# Shaping a Minibinder Against a Vibrio DUF3024 Protein

A tryptophan ends the sequence of our target, a DUF3024 domain-containing protein from Vibrio, and offers a binder both a broad aromatic ring and backbone atoms for hydrogen bonding. An 88-residue minibinder lays its strands across this tail and the neighbouring strands and loops.

Target sequence: MSISEIEQYRLEKAVRALCCSRNQNTPVEQGKLQYEIYTGGVIFSELDFLLDSSHCNSDNPIAKLEYDKRDEHWMLYVAQHDPEEPGVQTWLPYPNLSKQETFDPLLEILEEDPQHMFW

Starting binder: SRLSREPEELRVGERYAFRDPRGNRVNVKRGRDYIRIIYAVDGRQYAALLLPDGRAVLFDSPKPSIERRPARNAEEAFELLVRYVEAQ

The predicted pose of the binder on its target:
């Protein structure tokens, strides 16, 4: 990954703020948004609190935000879960709005979700 | 059921996925005021949102194709989405 340490720190701060804000405004029974930061990216997951789900694990990935150093842009992906392989998902670009030079507009898209891919 | 399960019986926030007979992934979520179906075909994603008023809103990437169509339940919304995708 070729993003700077300053950009990585900015990413971590912005992601934490987004998740905190969303979790304060979301009813507990709908699950909490969690994240896993790595160099040049982040995976967002919903923690499943459903008592009736016998196949529920603790995390359900929903979105990935990742820097593509080859093309020098950020990408927002939607998780498409594989029903035959638990814990495996395919990452497909967010429709029409997935590619930006910076991550900030993609975090806004994740929160607003104008094409209803996440929420 | 073409949806593998009954989406109307899901808890709010619950999700599941299945494959259609052609192997395409379908992801379903029960929201508080909607049921959302995502159909992934040939590397593209298409969504239908079933609303409480008995209508479905279809979303298409890369073309904006938003139309409210009558749909009494999630199965009808999925049928509309499949027909839309097949017409592409």
């Amino acid at each position: 990954m070729s993003i700077s340490e300053i950009e990585q720190y900015r990413l971590e701060k912005a992601v934490r703020a987004l998740c905190c804000s969303r979790n304060q405004n979301t009813p507990v029974e709908q699950g909490k948004l969690q994240y896993e930061i790595y160099t040049g990216g982040v995976i967002f997951s919903e923690l499943d609190f459903l008592l009736d789900s016998s196949h529920c694990n603790s995390d359900n990935p929903i979105a990935k935000l990742e820097y593509d150093k080859r093309d020098e842009h950020w990408m927002l992906y939607v998780a498409q879960h594989d029903p035959e392989e638990p814990g495996v998902q395919t990452w497909l670009p967010y429709p029409n709005l997935s590619k930006q030079e910076t991550f900030d507009p993609l975090l806004e898209i994740l929160e607003e979700d104008p094409q209803h891919m996440f929420w | 059921s073409r949806l593998s399960r009954e989406p109307e019986e899901l808890r709010v926030g619950e999700r599941y996925a299945f494959r259609d007979p052609r192997g395409n992934r379908v992801n379903v979520k029960r929201g508080r005021d909607y049921i959302r179906i995502i159909y992934a075909v040939d590397g593209r994603q298409y969504a239908a949102l079933l609303l409480p008023d008995g209508r479905a809103v279809l979303f298409d990437s890369p073309k904006p194709s938003i139309e409210r169509r009558p749909a009494r339940n999630a199965e009808e919304a999925f049928e509309l989405l499949v027909r839309y995708v097949e017409a592409q």

All structures and binding outcomes here are predicted by computation, and none has been measured at the bench. Each mutant is compared with the parent, meaning the best design up to that point. Mutations are always in the binder.

## The target's tail and strands

The first mutation is Arg15 to Ser, in the binder's first strand. The arginine forms a salt bridge with target Glu46 and a hydrogen bond to the backbone of target Phe118. The change is expected to reduce affinity, and the starting design remains the parent. The mutant cannot be placed reliably on the target, but a short, neutral serine is unlikely to replace either interaction.

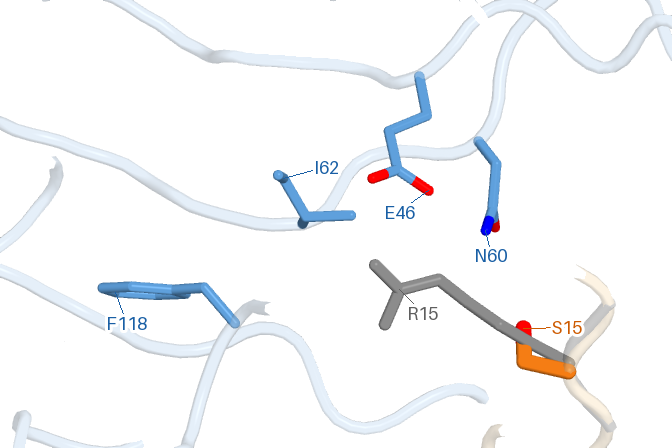
Arg15 to Ser, overlaid on the parent's pose, with the old side chain gray, the new one orange, and target Glu46, Asn60, Ile62 and Phe118 blue. Dashes in these pictures mark polar contacts in a single prediction; a bond that most other predictions lack is treated as absent in the text.

In the fourth strand, Gln45 hydrogen-bonds to target Gln80 and the backbone of Pro93, and rests against Gln80, Leu92 and Met117. Changing Gln45 to Leu is expected to enhance affinity greatly, and this mutant becomes the parent. Leucine lies against target Val78, Gln80, Leu92 and Pro95, while binder Ala47 now meets target Met117. This largely nonpolar patch apparently rewards a hydrocarbon side chain more than it does the lost hydrogen bonds.

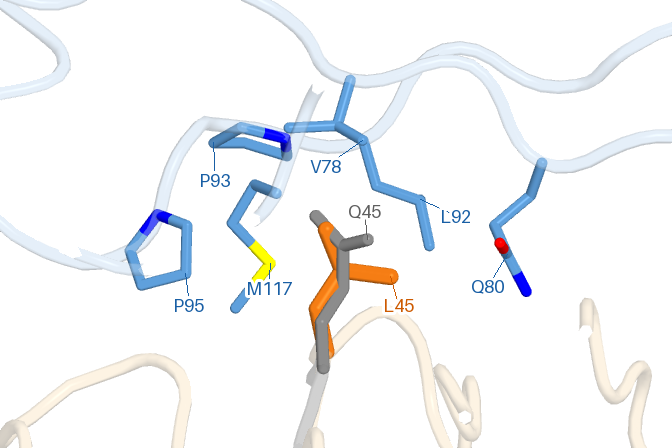
Gln45 to Leu, with target Val78, Gln80, Leu92, Pro93, Pro95 and Met117.

Pro64 to Lys alters a loop residue that has no lasting contact with the target. The mutation is predicted to be harmless but no help, so proline stays. The lysine only grazes target Asn96, probably too lightly to matter.

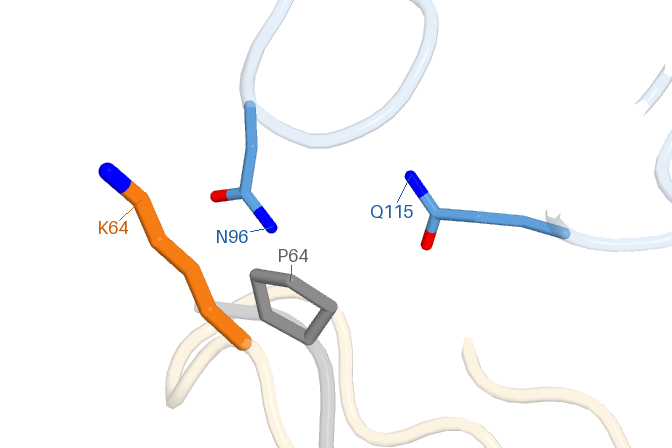
Pro64 to Lys, with target Asn96 and Gln115.

Arg36, in the third strand, leans on target His116 and hydrogen-bonds to the backbones of His116 and Trp119. Arg36 to Met is predicted to be very harmful and is dropped. No dependable model of the complex emerges. A methionine side chain is long but cannot donate hydrogen bonds, which suggests that the arginine's polar grip on the tail is what matters.

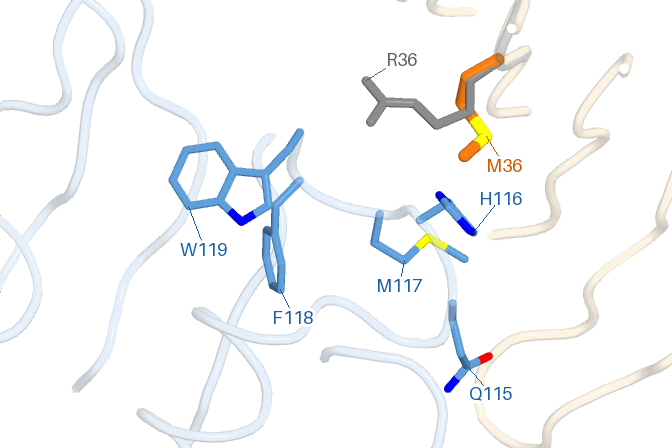
Arg36 to Met, overlaid on the parent's pose, with target residues Gln115 through Trp119.

## Around target Gln80 and Pro83

Phe18 to Val changes a first-strand residue that merely brushes target Pro83. The prediction is that it helps, and the mutant takes over as parent. Valine touches Pro83 just as lightly, and binder Val12 gains a contact with target Glu29. These contacts hardly explain the gain, although valine's preference for strands may contribute.

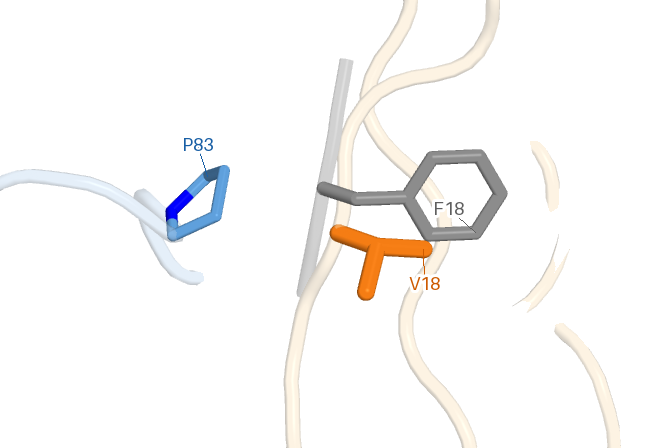
Phe18 to Val, with target Pro83.

Ile38 to Gly removes a third-strand side chain that sits against target Met117. Predicted affinity is about the same, and the parent is kept. Glycine makes no steady contact, while binder Arg11 picks up a salt bridge with target Asp48. Either the isoleucine contributes little or the new pairing offsets its loss.

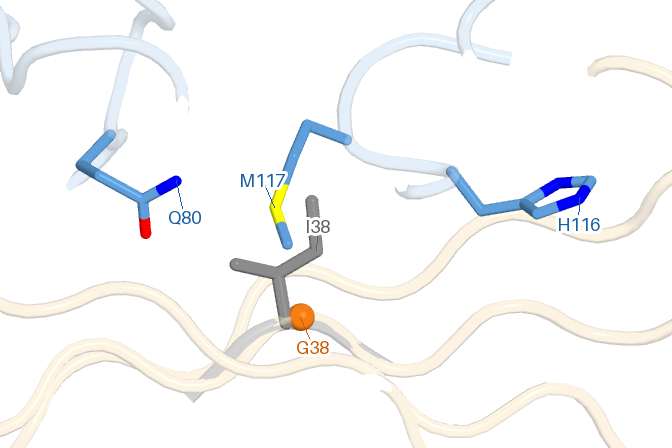
Ile38 to Gly, with target Gln80, His116 and Met117.

In the first strand, Ala17 nestles against target His81 and Pro83. Ala17 to Glu is expected to reduce affinity, so alanine is retained. Glutamate keeps only the His81 contact, and binder Arg15 loses its hydrogen bond to the backbone of target Phe118. A larger, negative side chain may fit poorly beside a target loop that carries Asp82 and Glu84.

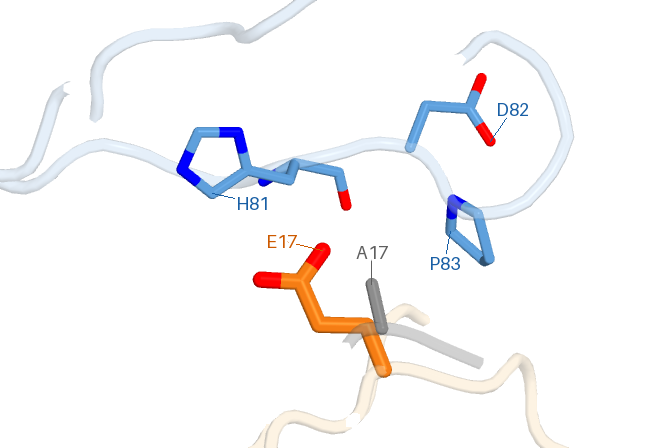
Ala17 to Glu, with target His81, Asp82 and Pro83.

Asn27, in the second strand, contacts target Gln80 and His81 and hydrogen-bonds to the His81 backbone. Asn27 to Thr is predicted to be neutral and is not adopted. Threonine scarcely reaches Gln80, and binder Arg15 and Arg25 lose hydrogen bonds to the target backbone, though binder Arg36 gains contact with target Phe118. The asparagine's interactions seem dispensable.

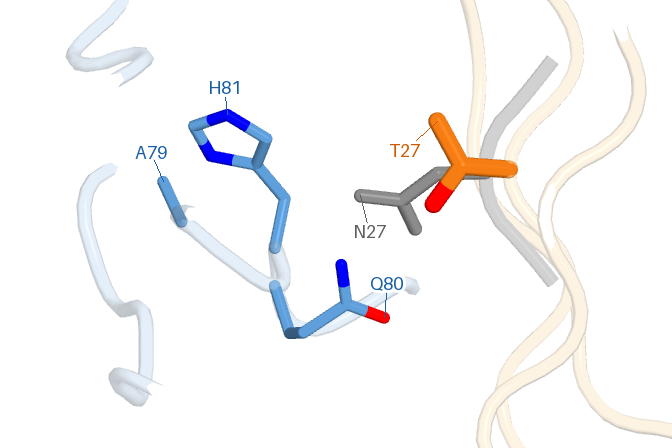
Asn27 to Thr, with target Ala79, Gln80 and His81.

## The binder's fourth strand

In the current parent, Leu45 touches target Val78, Gln80, Leu92, Pro95 and Met117. Leu45 to Ile leaves expected affinity essentially unchanged, and leucine stays. Isoleucine holds on to Val78, Leu92 and Pro95, so an aliphatic group of the same size appears to cover enough of the patch.

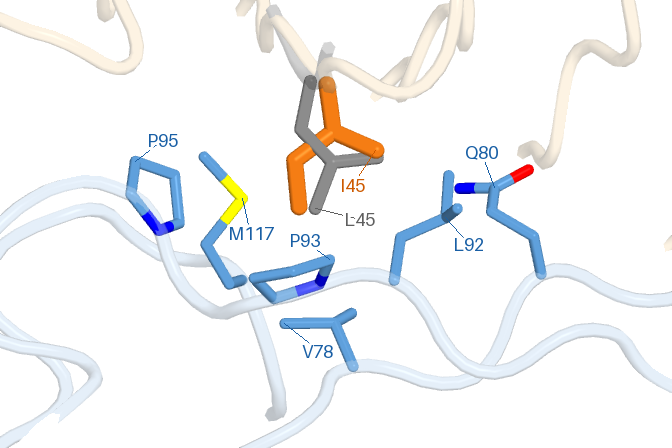
Leu45 to Ile, with target residues including Val78, Leu92 and Pro95.

Leu45 to Phe puts an aromatic ring on that same patch. A large reduction in affinity is predicted, and the mutant is set aside. Phenylalanine meets only target Leu92 and Pro95. Farther away, binder Arg32 loses its salt bridge with target Glu29, and binder Arg36 its bond to the backbone of target Trp119. The bulky ring may shift the whole binder, so hydrophobicity alone seems insufficient.

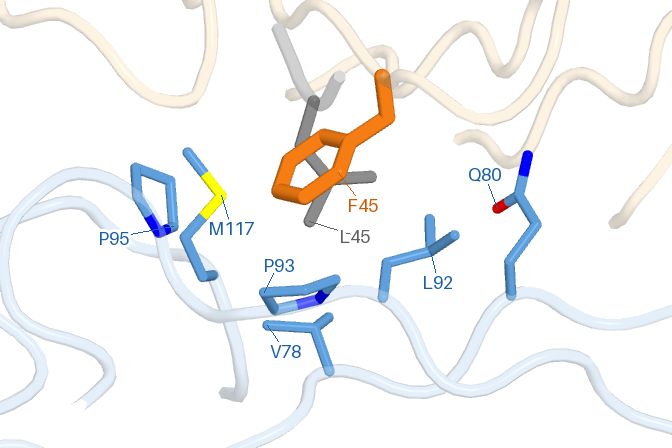
Leu45 to Phe, with target residues including Val78, Leu92, Pro95 and Met117.

Along the strand, Leu49 rests on target His116. Leu49 to Ala is predicted to be harmless, without displacing the parent. Alanine barely reaches the histidine, and binder Ala47 parts from target Met117, suggesting that neither contact adds much.

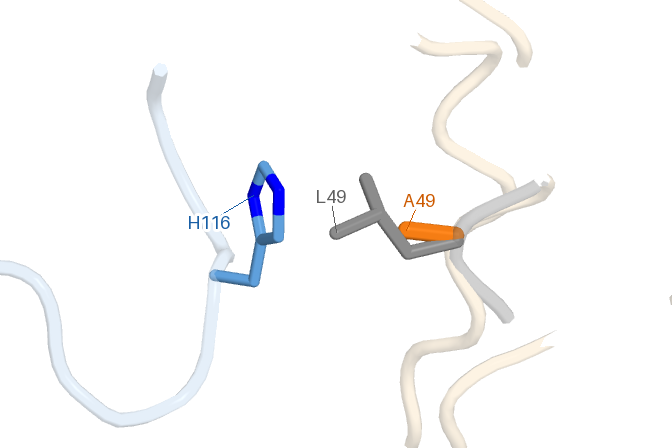
Leu49 to Ala, with target His116.

Leu49 to Asn offers target His116 a polar neighbour in place of the leucine. Computed affinity again hardly moves, and leucine remains. Asparagine has no persistent target contact, although binder Arg36 gains a hydrogen bond to His116. The position appears not to need a nonpolar side chain.

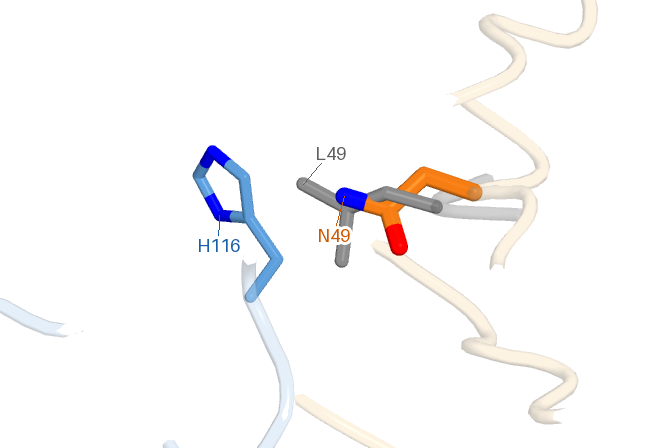
Leu49 to Asn, with target His116.

## The acidic residues and the tail

Gly31, in the second strand, makes no stable contact with the target. Gly31 to Arg is expected to enhance affinity and is carried forward. The arginine forms a salt bridge with target Glu46, hydrogen-bonds to the Phe118 backbone and lies against Trp119. Binder Arg15 gives up those same polar interactions and turns to target Asn60. Since the bonds change hands, the gain may come instead from touching Trp119 or from replacing a flexible glycine in a strand.

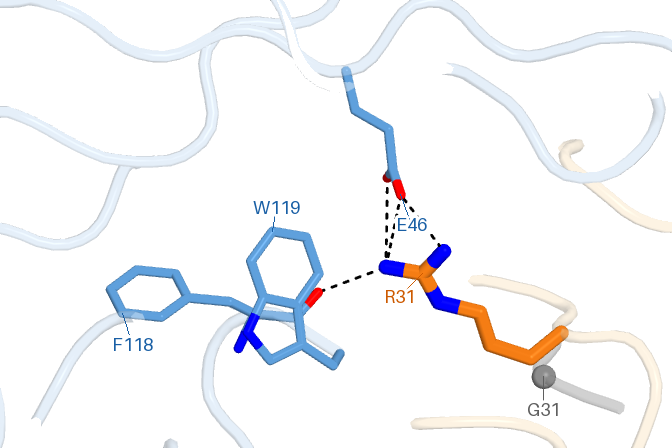
Gly31 to Arg, with target Glu46, Phe118 and Trp119.

Arg25, also in the second strand, forms a salt bridge with target Asp82, hydrogen-bonds to Thr90 and the Gln80 backbone, and lies along Gln80, Asp82 and Pro83. Arg25 to Val is predicted to make little difference, and the parent stands. Valine still contacts Gln80 and Pro83, with a backbone hydrogen bond to Gln80. The salt bridge may be worth little because water competes well for charged groups.

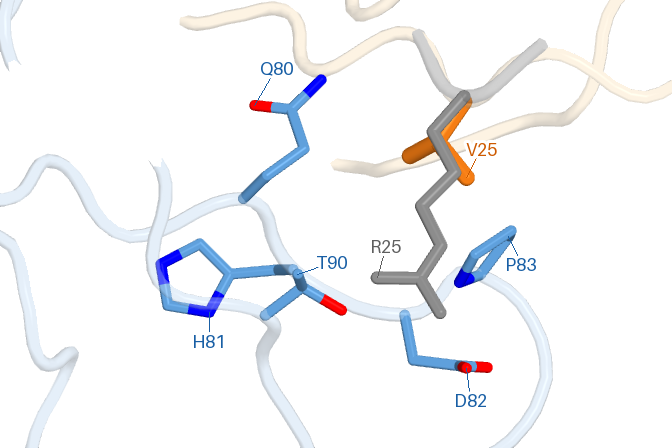
Arg25 to Val, with target Gln80, His81, Asp82, Pro83 and Thr90.

Leu49 to Gln returns to the leucine that rests on target His116. No appreciable change in affinity is expected, and the mutation is not kept. Glutamine hydrogen-bonds to the histidine, apparently an even trade for the nonpolar contact.

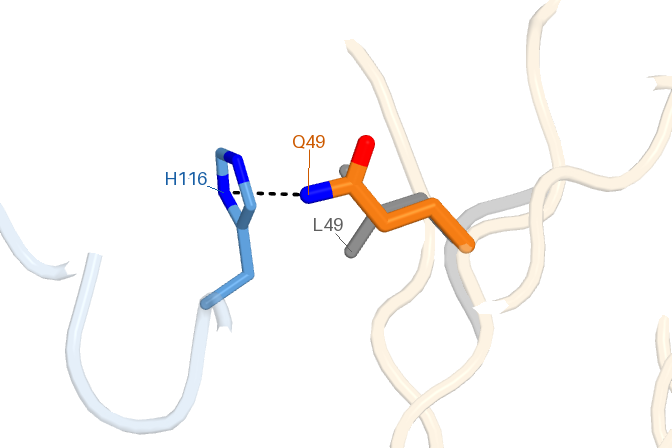
Leu49 to Gln, with target His116.

Arg31 to Val replaces the side chain that engages target Glu46, Phe118 and Trp119. It is predicted to be harmless, though arginine stays in the parent. Valine only skims Trp119, while binder Arg19 gains a salt bridge with target Asp82 and binder Arg32 loses one with target Glu29. Charge at position 31 thus seems unnecessary, and both residues may simply support the strand better than glycine does.

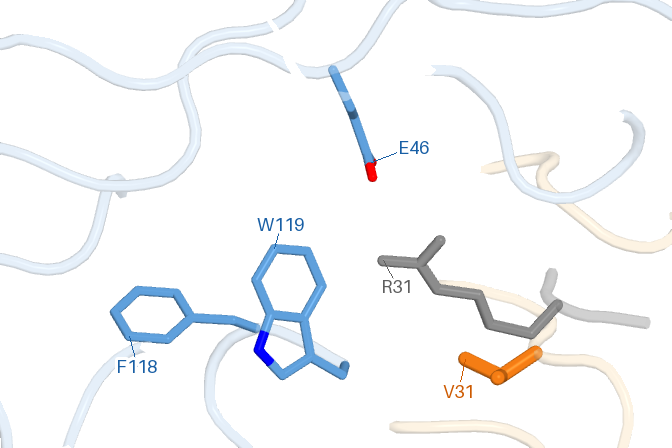
Arg31 to Val, with target Glu46, Phe118 and Trp119.

Arg11, in a binder loop, lies against target Asp52 and forms a salt bridge with it. The charge reversal Arg11 to Glu has a neutral predicted effect and is not retained. Glutamate makes only glancing contact with Asp52, perhaps because a loop leaves room for like charges to avoid each other.

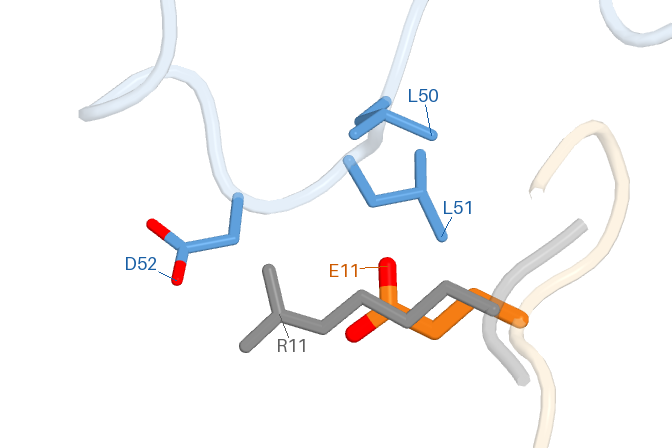
Arg11 to Glu, with target Leu50, Leu51 and Asp52.

## The surfaces at target Leu92 and His81

Leu45 now contacts target Val78, Leu92 and Met117, and Leu45 to Gln restores the starting residue. This is expected to reduce affinity, so leucine is kept. Glutamine touches the same residues, while binder Arg31 comes close to the like charge of target Arg22. The likeliest cost is burying an amide against nonpolar side chains, in line with the earlier comparison at this position.

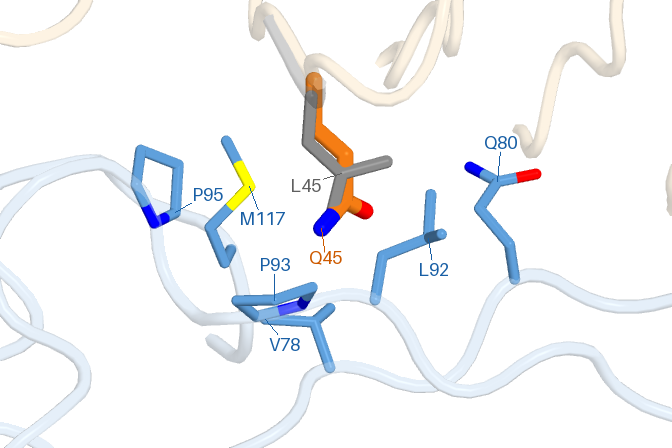
Leu45 to Gln, with target residues including Val78, Leu92 and Met117.

Ala17 to Glu is also made in the parent carrying Arg31, where the alanine still sits against target His81 and Pro83. Once more it is predicted to be harmful and is rejected. Glutamate keeps both contacts this time, but binder Arg19 switches its salt bridge from target Glu84 to Asp82, and binder Arg25 leaves target Pro83. A penalty in two backgrounds supports a mismatch with this acidic loop, whether of size or of charge.

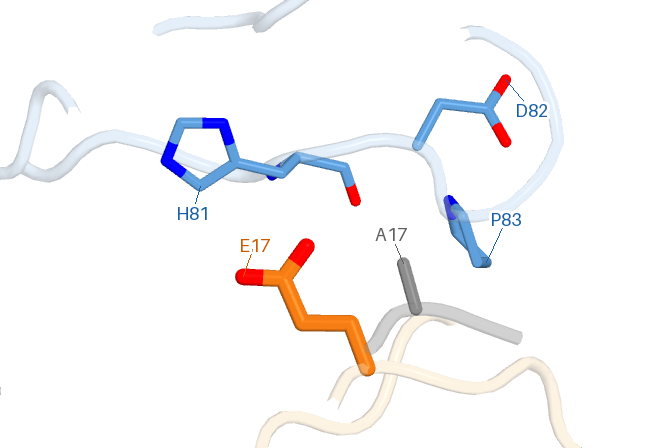
Ala17 to Glu in the Arg31 parent, with target His81, Asp82 and Pro83.

## The interface as a whole

The best design of the series combines Phe18 to Val, Gly31 to Arg and Gln45 to Leu. Its interface is modelled with confidence, and its predicted affinity is far better than that of the starting binder.

Final binder: SRLSREPEELRVGERYAVRDPRGNRVNVKRRRDYIRIIYAVDGRLYAALLLPDGRAVLFDSPKPSIERRPARNAEEAFELLVRYVEAQ

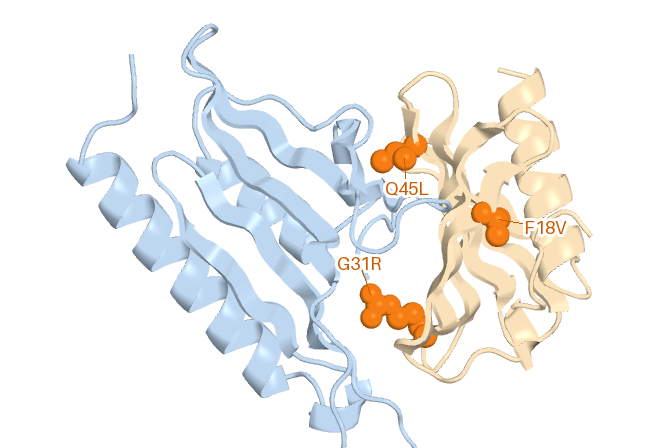
The final complex, with the target pale blue, the binder pale orange and the side chains that differ from the start shown as orange spheres.

The predictions favor a medium-sized aliphatic residue, leucine or isoleucine, at binder position 45, against target Val78 and Leu92. They also favor arginine at position 36 to bond with the backbone of the target's tail, and a small alanine at 17 beside target His81 and Pro83. Arginine is preferred to serine at 15, although that comparison is made only with glycine at 31. Position 31 does well with arginine or valine, and 18 does better with valine than phenylalanine, possibly through strand stability in both cases.

Binder positions 11, 25, 27, 38, 49 and 64 tolerate the single mutations tried, even where a salt bridge or hydrogen bond disappears. What the predictions advise against is phenylalanine or glutamine at 45, glutamate at 17, glycine at 31, and giving up the hydrogen bonds of binder Arg36 to the target's tail.